The target was a DUF2190 domain-containing protein from Actinomycetes, possibly a single domain of it: MSNPTFSLGELTRKAGKPVEKFRLVKETEGKIEHAGAEDFPFGVITEAAAPQTGPEDNVLAHGLPEIVRVGTTQRVVNIATDDVITAGAVVYAAADGKVSDQGSIKVGIADRAVKNGLVRVHLFHPSIFAPTAGSPAPTPAEN

The starting binder was an antibody Fv: VH: EVQLVESGGGLVKPGGSLKLSCAASGFTIDNDEMSWVRQTPEKRLEWVAMIYGKKGAIYYPDSVKGRFTISRDNAKNTLYLQMSSLRSEDTAMYYCARNDIGTPNKYWGQGTLVTVSA VL: DIQMTQSPASQSASLGESVTITCLASQTIDDDLAWYQQKPGKSPQLLIYAASNLADGVPSRFSGSGSGTKFSFKISSLQAEDFVSYYCQQDYEEIDTFGGGTKLEIK

The predicted pose of the binder on its target:
């Protein structure tokens, strides 16, 4: 029996609430919604989705699927932000599935400065688990 | 529905000043990436100013730095371009533009003409 | 600054033909390239962003490709309304730059 796979650590999930592309998401009871500033995100989405709330045609009426692919592993991905973020900055979870240059939950390292409301992030880069300044730790091997 | 309407263009002598306005509707400008882009009589497109984010980061090319100032008034939902020390090469149609997330210059106004001549 | 070299400056073609327009960047811009159409007397309109993504409502006869420094824009099966001007633009950094433009004329 072959292993069921989603390329590069992508998983499929139902939306528990309307979600927009380029957002961090959290998982609650097997469904996703935008992650908040105090959530360690389950992953990131690049397509919009919304729950089906009626018996028929809700997906067709809204034009959005109920199911979306979620990127859950280290990746380079654009994520929405309202802030000015510079290359190399530590990127944190923020409200509404966005990211910020300040916060409590590290999610990655900015690859380049924000452009067009998106920051390119090395999401889940191992260095976000390193101790704060003054305490060197090796970056875990990536396999 | 997003709309951008420029105004304030006109004829001005070299060395003069002019303030352009871009009235926005259908969105709030307080943290969007917005730009001024001009088109010369030779049909070349040139970016001349950008502002974005709640902190209002501002960028200019060297050709206008020190002479042009972009600003916004969030209460009036209006973007401005203050132009000073105008030169004949500043003659152009001036557009304001707004990005959508992940998408550069998705919305454009119809432009306002600035003519700098003696 | 990143310089964009767009070629050709003008191109003649017939209805139903295909044309390709090229932009070269002076340094890598990954896939951060946009293509615009401008009809006479109108503001530019976005056709393609991120090198290959069609903007909403843009017909599938328009396509873009490339990454790094060399980018191509293609119109398949030219229609009468396609004989207007086209521009590329890099949006890799805060200082945006446009190509010099291509005027497409009916033969």
């Amino acid at each position: 029996m072959s292993n069921p796979t989603f390329s590069l650590g992508e998983l499929t999930r139902k939306a528990g609430k309307p979600v927009e592309k380029f957002r961090l998401v959290k998982e609650t009871e097997g469904k996703i919604e935008h992650a908040g500033a105090e959530d360690f995100p389950f992953g990131v989405i690049t397509e919009a989705a919304a729950p089906q709330t009626g018996p028929e045609d809700n997906v067709l009426a809204h034009g959005l699927p109920e199911i979306v692919r979620v990127g859950t592993t280290q990746r380079v991905v654009n994520i929405a932000t309202d802030d000015v973020i510079t290359a190399g900055a530590v990127v944190y979870a923020a409200a509404d599935g966005k990211v910020s240059d300040q916060g409590s939950i590290k999610v990655g390292i900015a690859d380049r400065a924000v452009k067009n409301g998106l920051v390119r992030v090395h999401l889940f880069h191992p260095s976000i688990f390193a101790p704060t300044a003054g305490s060197p730790a090796p970056t875990p091997a990536e396999n | 529905e997003v709309q951008l309407v420029e105004s304030g263009g006109g004829l001005v002598k070299p060395g003069g000043s002019l303030k352009l306005s871009c009235a926005a509707s259908g969105f709030t400008i307080d943290n969007d990436e917005m730009s001024w882009v001009r088109q010369t009589p030779e049909k070349r497109l040139e970016w001349v100013a950008m502002i974005y984010g709640k902190k209002g980061a501002i960028y200019y090319p060297d050709s206008v730095k020190g002479r042009f100032t972009i600003s916004r008034d969030n209460a009036k939902n209006t973007l401005y371009l203050q132009m000073s020390s105008l030169r004949s090469e500043d003659t152009a149609m001036y557009y304001c533009a707004r990005n959508d997330i992940g998408t550069p210059n998705k919305y454009w106004g119809q432009g306002t003409l600035v003519t700098v001549s003696a | 600054d990143i310089q964009m070299t767009q070629s050709p400056a003008s191109q003649s073609a017939s209805l139903g033909e295909s044309v390709t327009i090229t932009c070269l960047a002076s340094q890598t811009i990954d896939d951060d390239l946009a293509w615009y159409q401008q009809k006479p007397g109108k503001s530019p309109q976005l056709l393609i962003y991120a090198a290959s993504n069609l903007a909403d409502g843009v017909p599938s006869r328009f396509s873009g490709s490339g990454s790094g420094t060399k980018f191509s824009f293609k119109i398949s099966s030219l229609q009468a309304e396609d004989f207007v001007s086209y521009y590329c633009q890099q949006d890799y950094e805060e200082i945006d730059t446009f190509g010099g433009g291509t005027k497409l004329e009916i033969k």

The site comprised loops at target residues 81–84, 101–102 and 112–117, with Lys21 and strand residues including Arg23, Ala80, Leu118 and Arg120. Numbering runs sequentially along each chain rather than by an antibody scheme; binder residues are marked heavy-chain or light-chain, and all others are the target's. All structures and binding outcomes were computed, and none was measured. Each candidate was made from, and compared with, the best design so far, called the template.

## Candidate 1

The swaps were heavy-chain glycine 53 to serine, aspartate 100 to valine and glycine 102 to leucine. The starting design had no reliable placement on the target, so their original contacts were unknown. The candidate ranked worse. It too lacked a dependable pose, leaving the result unexplained.

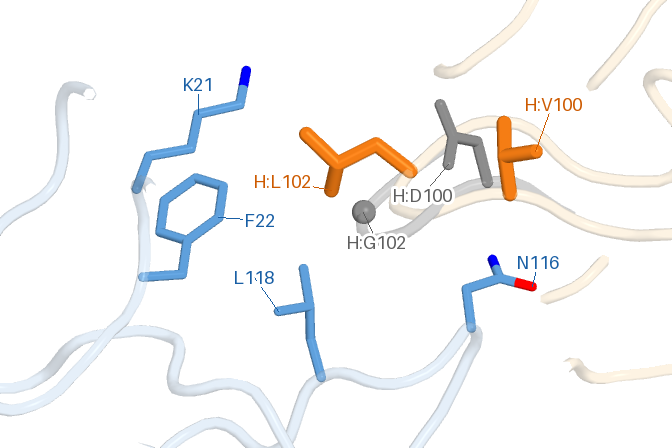
Heavy-chain glycine 102 to leucine and aspartate 100 to valine near Phe22, Asn116 and Leu118, with old side chains gray, new ones orange and target residues blue. Throughout, dashed lines are the polar contacts of just the one model drawn; the description keeps to bonds found in a majority of the models.

## Candidate 2

Heavy-chain asparagine 99 to serine was paired with light-chain aspartate 30 to glutamate, again without known prior contacts. The pair was predicted to improve binding and became the template. Light-chain Glu30 formed salt bridges with Arg112 and Arg120, while heavy-chain Ser99 grazed Asn116. Glutamate's longer reach plausibly suited these arginines, though neither swap was tested alone.

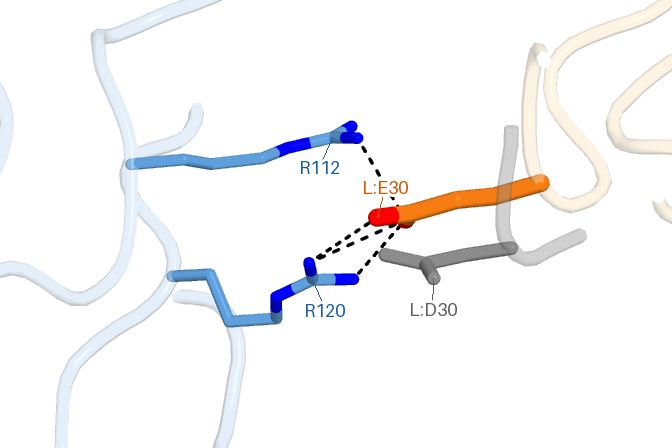
Light-chain aspartate 30 to glutamate, with Arg112 and Arg120.

## Candidate 3

This candidate changed heavy-chain glutamate 33 to tyrosine and glycine 102 to lysine. Both original residues hydrogen-bonded to the Asn116 backbone, the glycine through its own backbone. It ranked far worse, and could no longer be placed reliably. Larger side chains may have crowded the Asn116 loop.

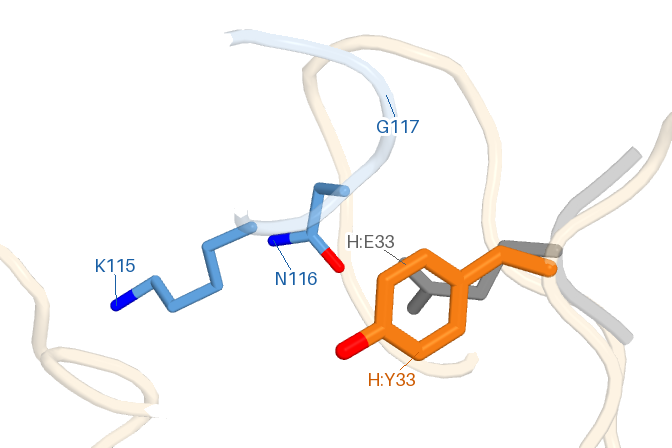
Heavy-chain glutamate 33 to tyrosine, with Lys115, Asn116 and Gly117.

## Candidate 4

Heavy-chain tyrosine 59 to histidine altered a light touch on Val84, and light-chain aspartate 32 to glutamate altered a salt-bridge partner of Arg112. Together they were predicted to impair binding. The histidine made no lasting contact, whereas the glutamate kept the bridge and added packing against Arg112. These small differences did not clearly explain the decline.

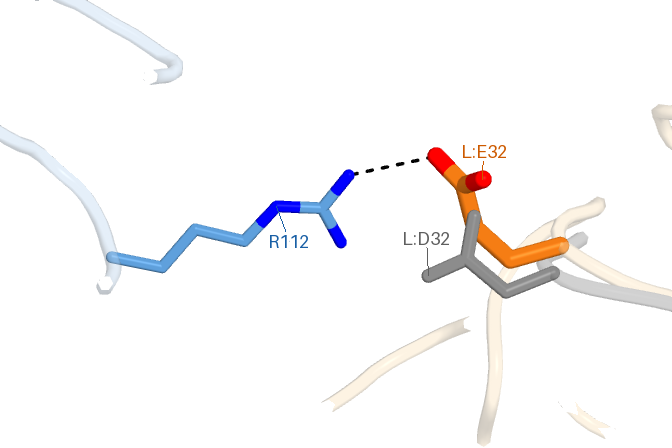
Light-chain aspartate 32 to glutamate, with Arg112.

## Candidate 5

The swaps were heavy-chain serine 99 to tyrosine, where the serine grazed Asn116, and light-chain aspartate 32 to tyrosine, where the aspartate paired with Arg112. The result ranked far worse, with no trustworthy pose. Lost charge pairing or the bulk of either ring could have been responsible.

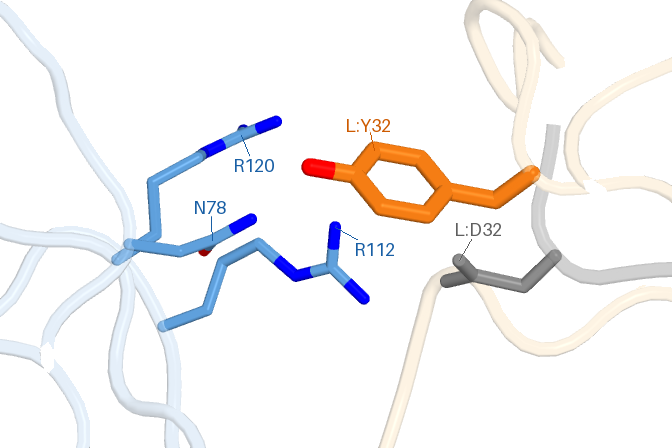
Light-chain aspartate 32 to tyrosine, with Asn78, Arg112 and Arg120.

## Candidate 6

Heavy-chain isoleucine 29 to valine accompanied light-chain glutamate 94 to glutamine. The isoleucine had no regular target contact, and the glutamate only brushed Lys115. This candidate ranked better and replaced the template.

The valine stayed off the target, but the glutamine packed against Lys115 and hydrogen-bonded to the Val114 backbone. Unlike a carboxylate, its amide can donate a hydrogen bond, which may have helped seat the loop. Heavy-chain Glu33 also gained a salt bridge with Lys115 and heavy-chain Ile101 packed on Ala80, although light-chain Glu93 lost its backbone bond to Lys115.

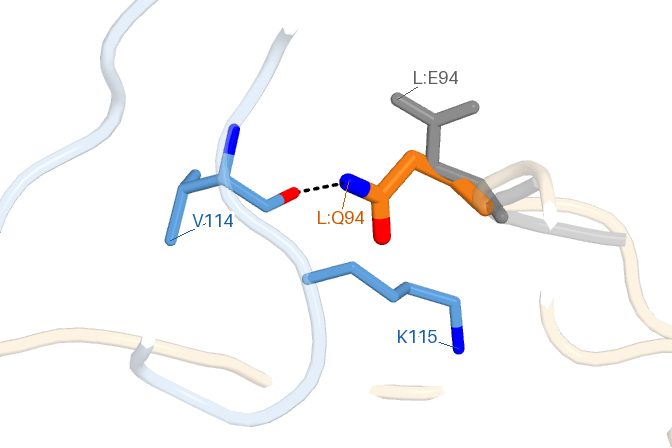
Light-chain glutamate 94 to glutamine, with Val114 and Lys115.

## Candidate 7

Next came heavy-chain glutamate 33 to aspartate and proline 104 to aspartate. The glutamate engaged Lys115 and the Asn116 backbone, and the proline rested against Asn116. The swaps were predicted to impair binding greatly, and the pose became uncertain. The shorter acid may have fallen short of its partners, or losing proline may have loosened CDR-H3.

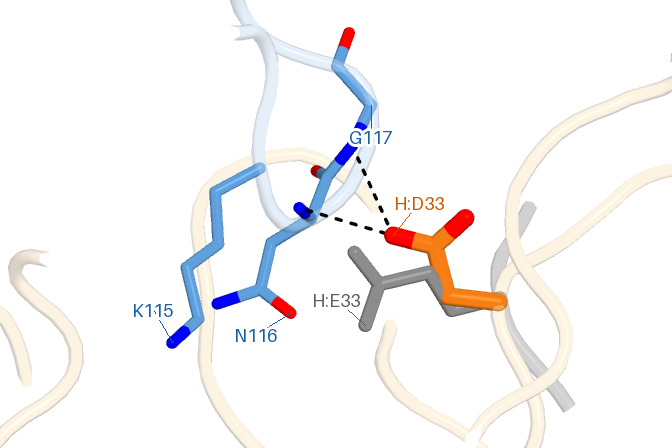
Heavy-chain glutamate 33 to aspartate, with Lys115, Asn116 and Gly117.

## Candidate 8

Heavy-chain glutamate 33 to serine was combined with light-chain aspartate 91 to glutamate. Both original acids had salt bridges with Lys115 and hydrogen bonds to Asn116. The combination ranked far worse. The serine lost steady contact, and light-chain Glu91 kept only the Asn116 bond. Heavy-chain contacts with Asp82 and Asp83 also disappeared, suggesting that weaker anchoring at Lys115 unsettled the wider interface.

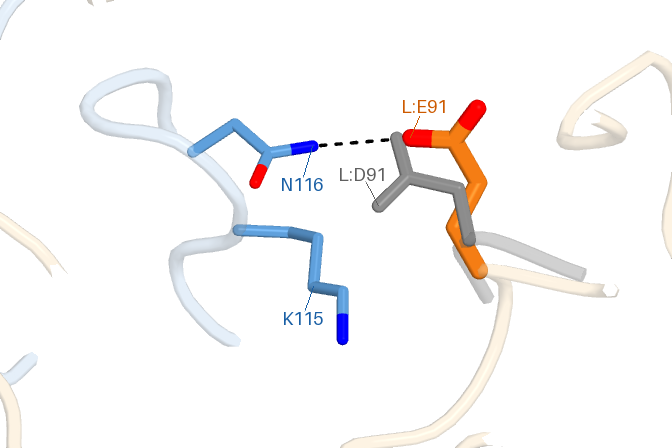
Light-chain aspartate 91 to glutamate, with Lys115 and Asn116.

## Candidate 9

Heavy-chain asparagine 31 to serine joined light-chain aspartate 32 to glutamate and glutamate 93 to threonine. The original residues respectively packed on Asp82, paired with Arg112 and skimmed Lys115. The candidate ranked far worse. Both light-chain contacts persisted and heavy-chain Ala57 gained packing on Val84, but the smaller serine scarcely reached Asp82. That loss may have contributed, though it hardly explained so large a drop.

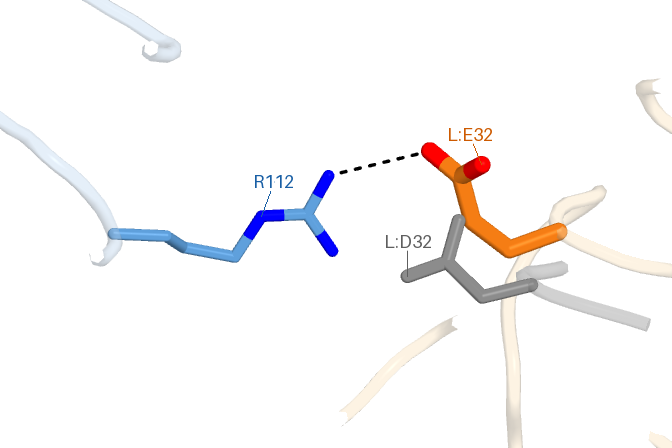
Light-chain aspartate 32 to glutamate, with Arg112.

## Candidate 10

The swaps were heavy-chain glycine 53 to proline and lysine 55 to glutamine, at residues that lightly touched Asp82 and Gln102, respectively. Predicted binding was greatly impaired. Both new residues made only glancing contacts within target residues 82–84. Despite gains at Val84, Val114 and Lys115, heavy-chain Tyr52 lost its bonds to the Thr81 and Asp83 backbones, and heavy-chain Asn31 stopped packing on Asp82. Proline's restricted backbone may have reshaped CDR-H2.

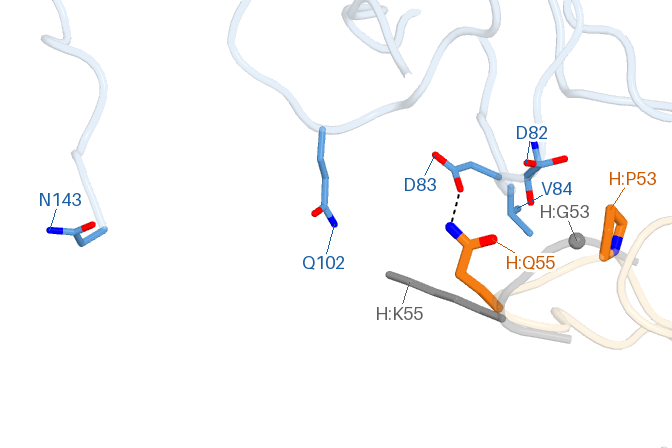
Heavy-chain lysine 55 to glutamine and glycine 53 to proline, with Asp82, Asp83, Val84 and Gln102.

## Candidate 11

Heavy-chain tyrosine 52 to phenylalanine came with heavy-chain threonine 103 to valine. The tyrosine hydrogen-bonded to the Thr81 and Asp83 backbones and packed between residues 82–84, Val114 and Gly117; the threonine grazed Asn116. The pair ranked better and was carried forward.

Phenylalanine lost the hydrogen bonds but still packed on Asp82, Val114 and Gly117, suggesting that the ring mattered more than the hydroxyl. Valine still only grazed Asn116, and light-chain Tyr92 gained packing against Arg112.

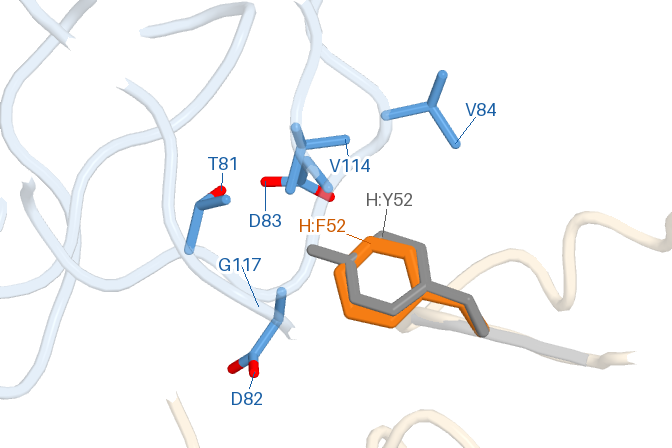
Heavy-chain tyrosine 52 to phenylalanine, with target residues 81–84, Val114 and Gly117.

## Candidate 12

This candidate combined heavy-chain asparagine 31 to arginine and isoleucine 58 to threonine with light-chain aspartate 91 to tyrosine. The asparagine packed on and hydrogen-bonded to Asp82, the isoleucine made no steady contact, and the aspartate hydrogen-bonded to Asn116. It was predicted to improve binding and became the template.

Arginine formed a salt bridge with Asp82, threonine stayed clear of the target, and tyrosine only brushed Lys115 and Asn116. Heavy-chain Ser99 now hydrogen-bonded to Asn116, and heavy-chain Glu33 and Phe52 gained packing, while light-chain Gln94 lost its packing on Lys115. Either the charge pairing or this rearrangement could have helped.

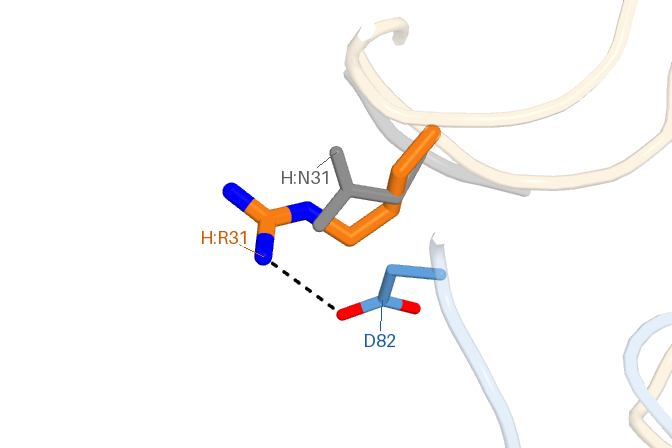
Heavy-chain asparagine 31 to arginine, with Asp82.

## Candidate 13

The swaps were heavy-chain arginine 31 to asparagine, heavy-chain phenylalanine 52 to tyrosine and light-chain tyrosine 91 to aspartate. They replaced the Asp82 salt-bridge partner, the ring between the target loops and a faint contact with Lys115 and Asn116. The candidate ranked worse.

The restored residues regained their hydrogen bonds, and the aspartate paired with Lys115. However, the Asp82 bridge was lost, as were links from heavy-chain Ser99 to Asn116, heavy-chain Ile101 to Ala80 and light-chain Tyr92 to Arg112. The local gains apparently did not offset these losses.

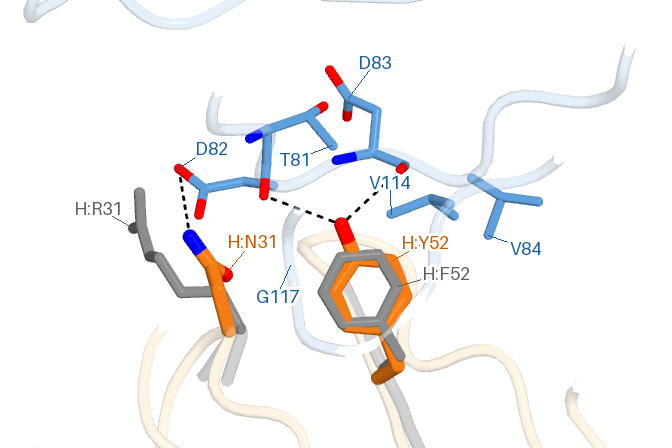
Heavy-chain phenylalanine 52 to tyrosine and arginine 31 to asparagine, with target residues 81–84, Val114 and Gly117.

## Candidate 14

Heavy-chain phenylalanine 52 to leucine was paired with light-chain tyrosine 92 to phenylalanine. The former residue lay against residues 81–83, Val114 and Gly117; the latter packed on Arg112 and bonded to it through its backbone. The pair ranked far worse. Leucine packed only on Val84, and light-chain Phe92 kept its packing but lost the bond. Although packing increased elsewhere, leucine probably could not span the loops as a flat ring did.

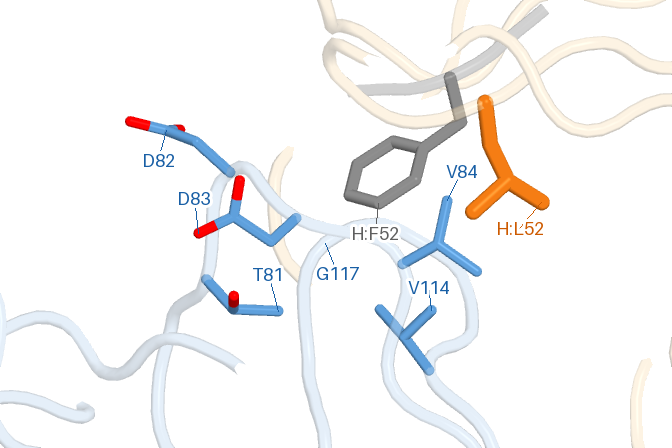
Heavy-chain phenylalanine 52 to leucine, with target residues 81–84, Val114 and Gly117.

## Candidate 15

Heavy-chain glycine 53 to serine altered a slight contact with Asp82, and light-chain glutamate 93 to arginine altered a residue whose backbone bonded to Lys115. These swaps were predicted to impair binding severely. Arginine kept that bond and serine packed on Asp83, but heavy-chain Lys54 lost its hold on Asp82 and light-chain Tyr92 its bond to Arg112. CDR-H2 may have needed glycine's flexibility, or added positive charge may have suited this basic region poorly.

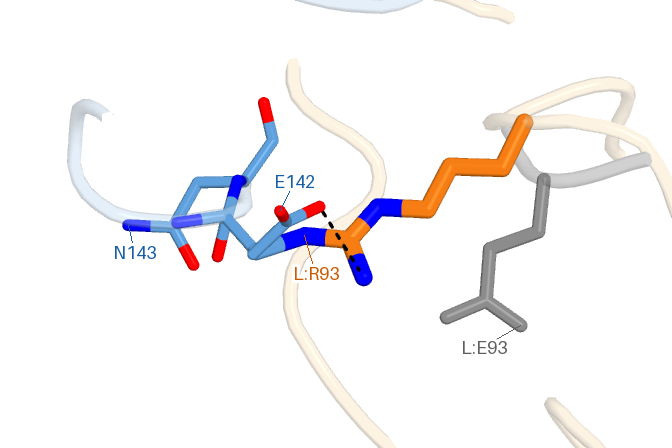
Light-chain glutamate 93 to arginine, with Glu142 and Asn143.

## Candidate 16

The swaps were heavy-chain arginine 31 to tyrosine and isoleucine 101 to glutamate. The arginine paired with Asp82, and the isoleucine packed on Ala80 and Leu118. The candidate ranked about the same, so the template was retained. Tyrosine packed on Asp82 without a salt bridge. Glutamate kept the Leu118 contact and paired with Arg23, but lay near the like-charged Glu20. Gains and losses may have balanced.

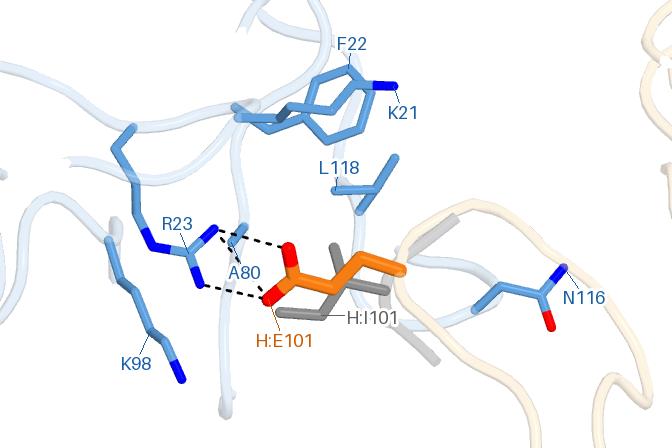
Heavy-chain isoleucine 101 to glutamate, with Arg23, Ala80, Lys98 and Leu118.

## The resulting design

Candidate 12 was the best overall, ranking far better than the start and having a confidently predicted interface: VH: EVQLVESGGGLVKPGGSLKLSCAASGFTVDRDEMSWVRQTPEKRLEWVAMIFGKKGATYYPDSVKGRFTISRDNAKNTLYLQMSSLRSEDTAMYYCARSDIGVPNKYWGQGTLVTVSA VL: DIQMTQSPASQSASLGESVTITCLASQTIEDDLAWYQQKPGKSPQLLIYAASNLADGVPSRFSGSGSGTKFSFKISSLQAEDFVSYYCQQYYEQIDTFGGGTKLEIK

It retained the swaps of candidates 2, 6, 11 and 12. Because swaps were always made together, their individual contributions remained inferences.

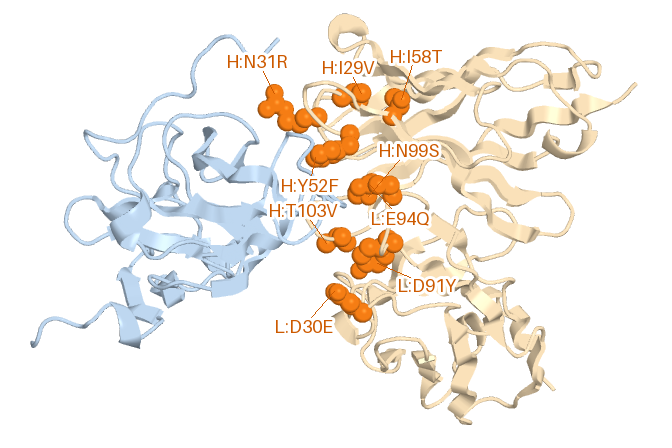
The final complex, with the target pale blue, the binder pale orange and side chains differing from the start as orange spheres.

The predictions favored acids facing the target's basic residues: light-chain Glu30 and Asp32 at Arg112, the former also reaching Arg120, and heavy-chain Glu33 and light-chain Asp96 at Lys115. Light-chain residues 92–94 hydrogen-bonded along this stretch, with neutral glutamine favored at 94. Small heavy-chain Ser99 and Gly102 bonded to Asn116, while heavy-chain Ile101 covered Ala80 and Leu118.

Between the target loops, the models favored an aromatic ring at heavy-chain 52, preferably phenylalanine. Asp82 was held by the heavy-chain Lys54 backbone and a large side chain at heavy-chain 31, either arginine or, in a comparably ranked candidate, tyrosine.

The predictions argued against replacing heavy-chain Glu33, Gly53 or Gly102, or light-chain Asp32 or Glu93, and against leucine at heavy-chain 52. Every candidate with such a swap ranked lower, even when the replacement was an acid of slightly different length.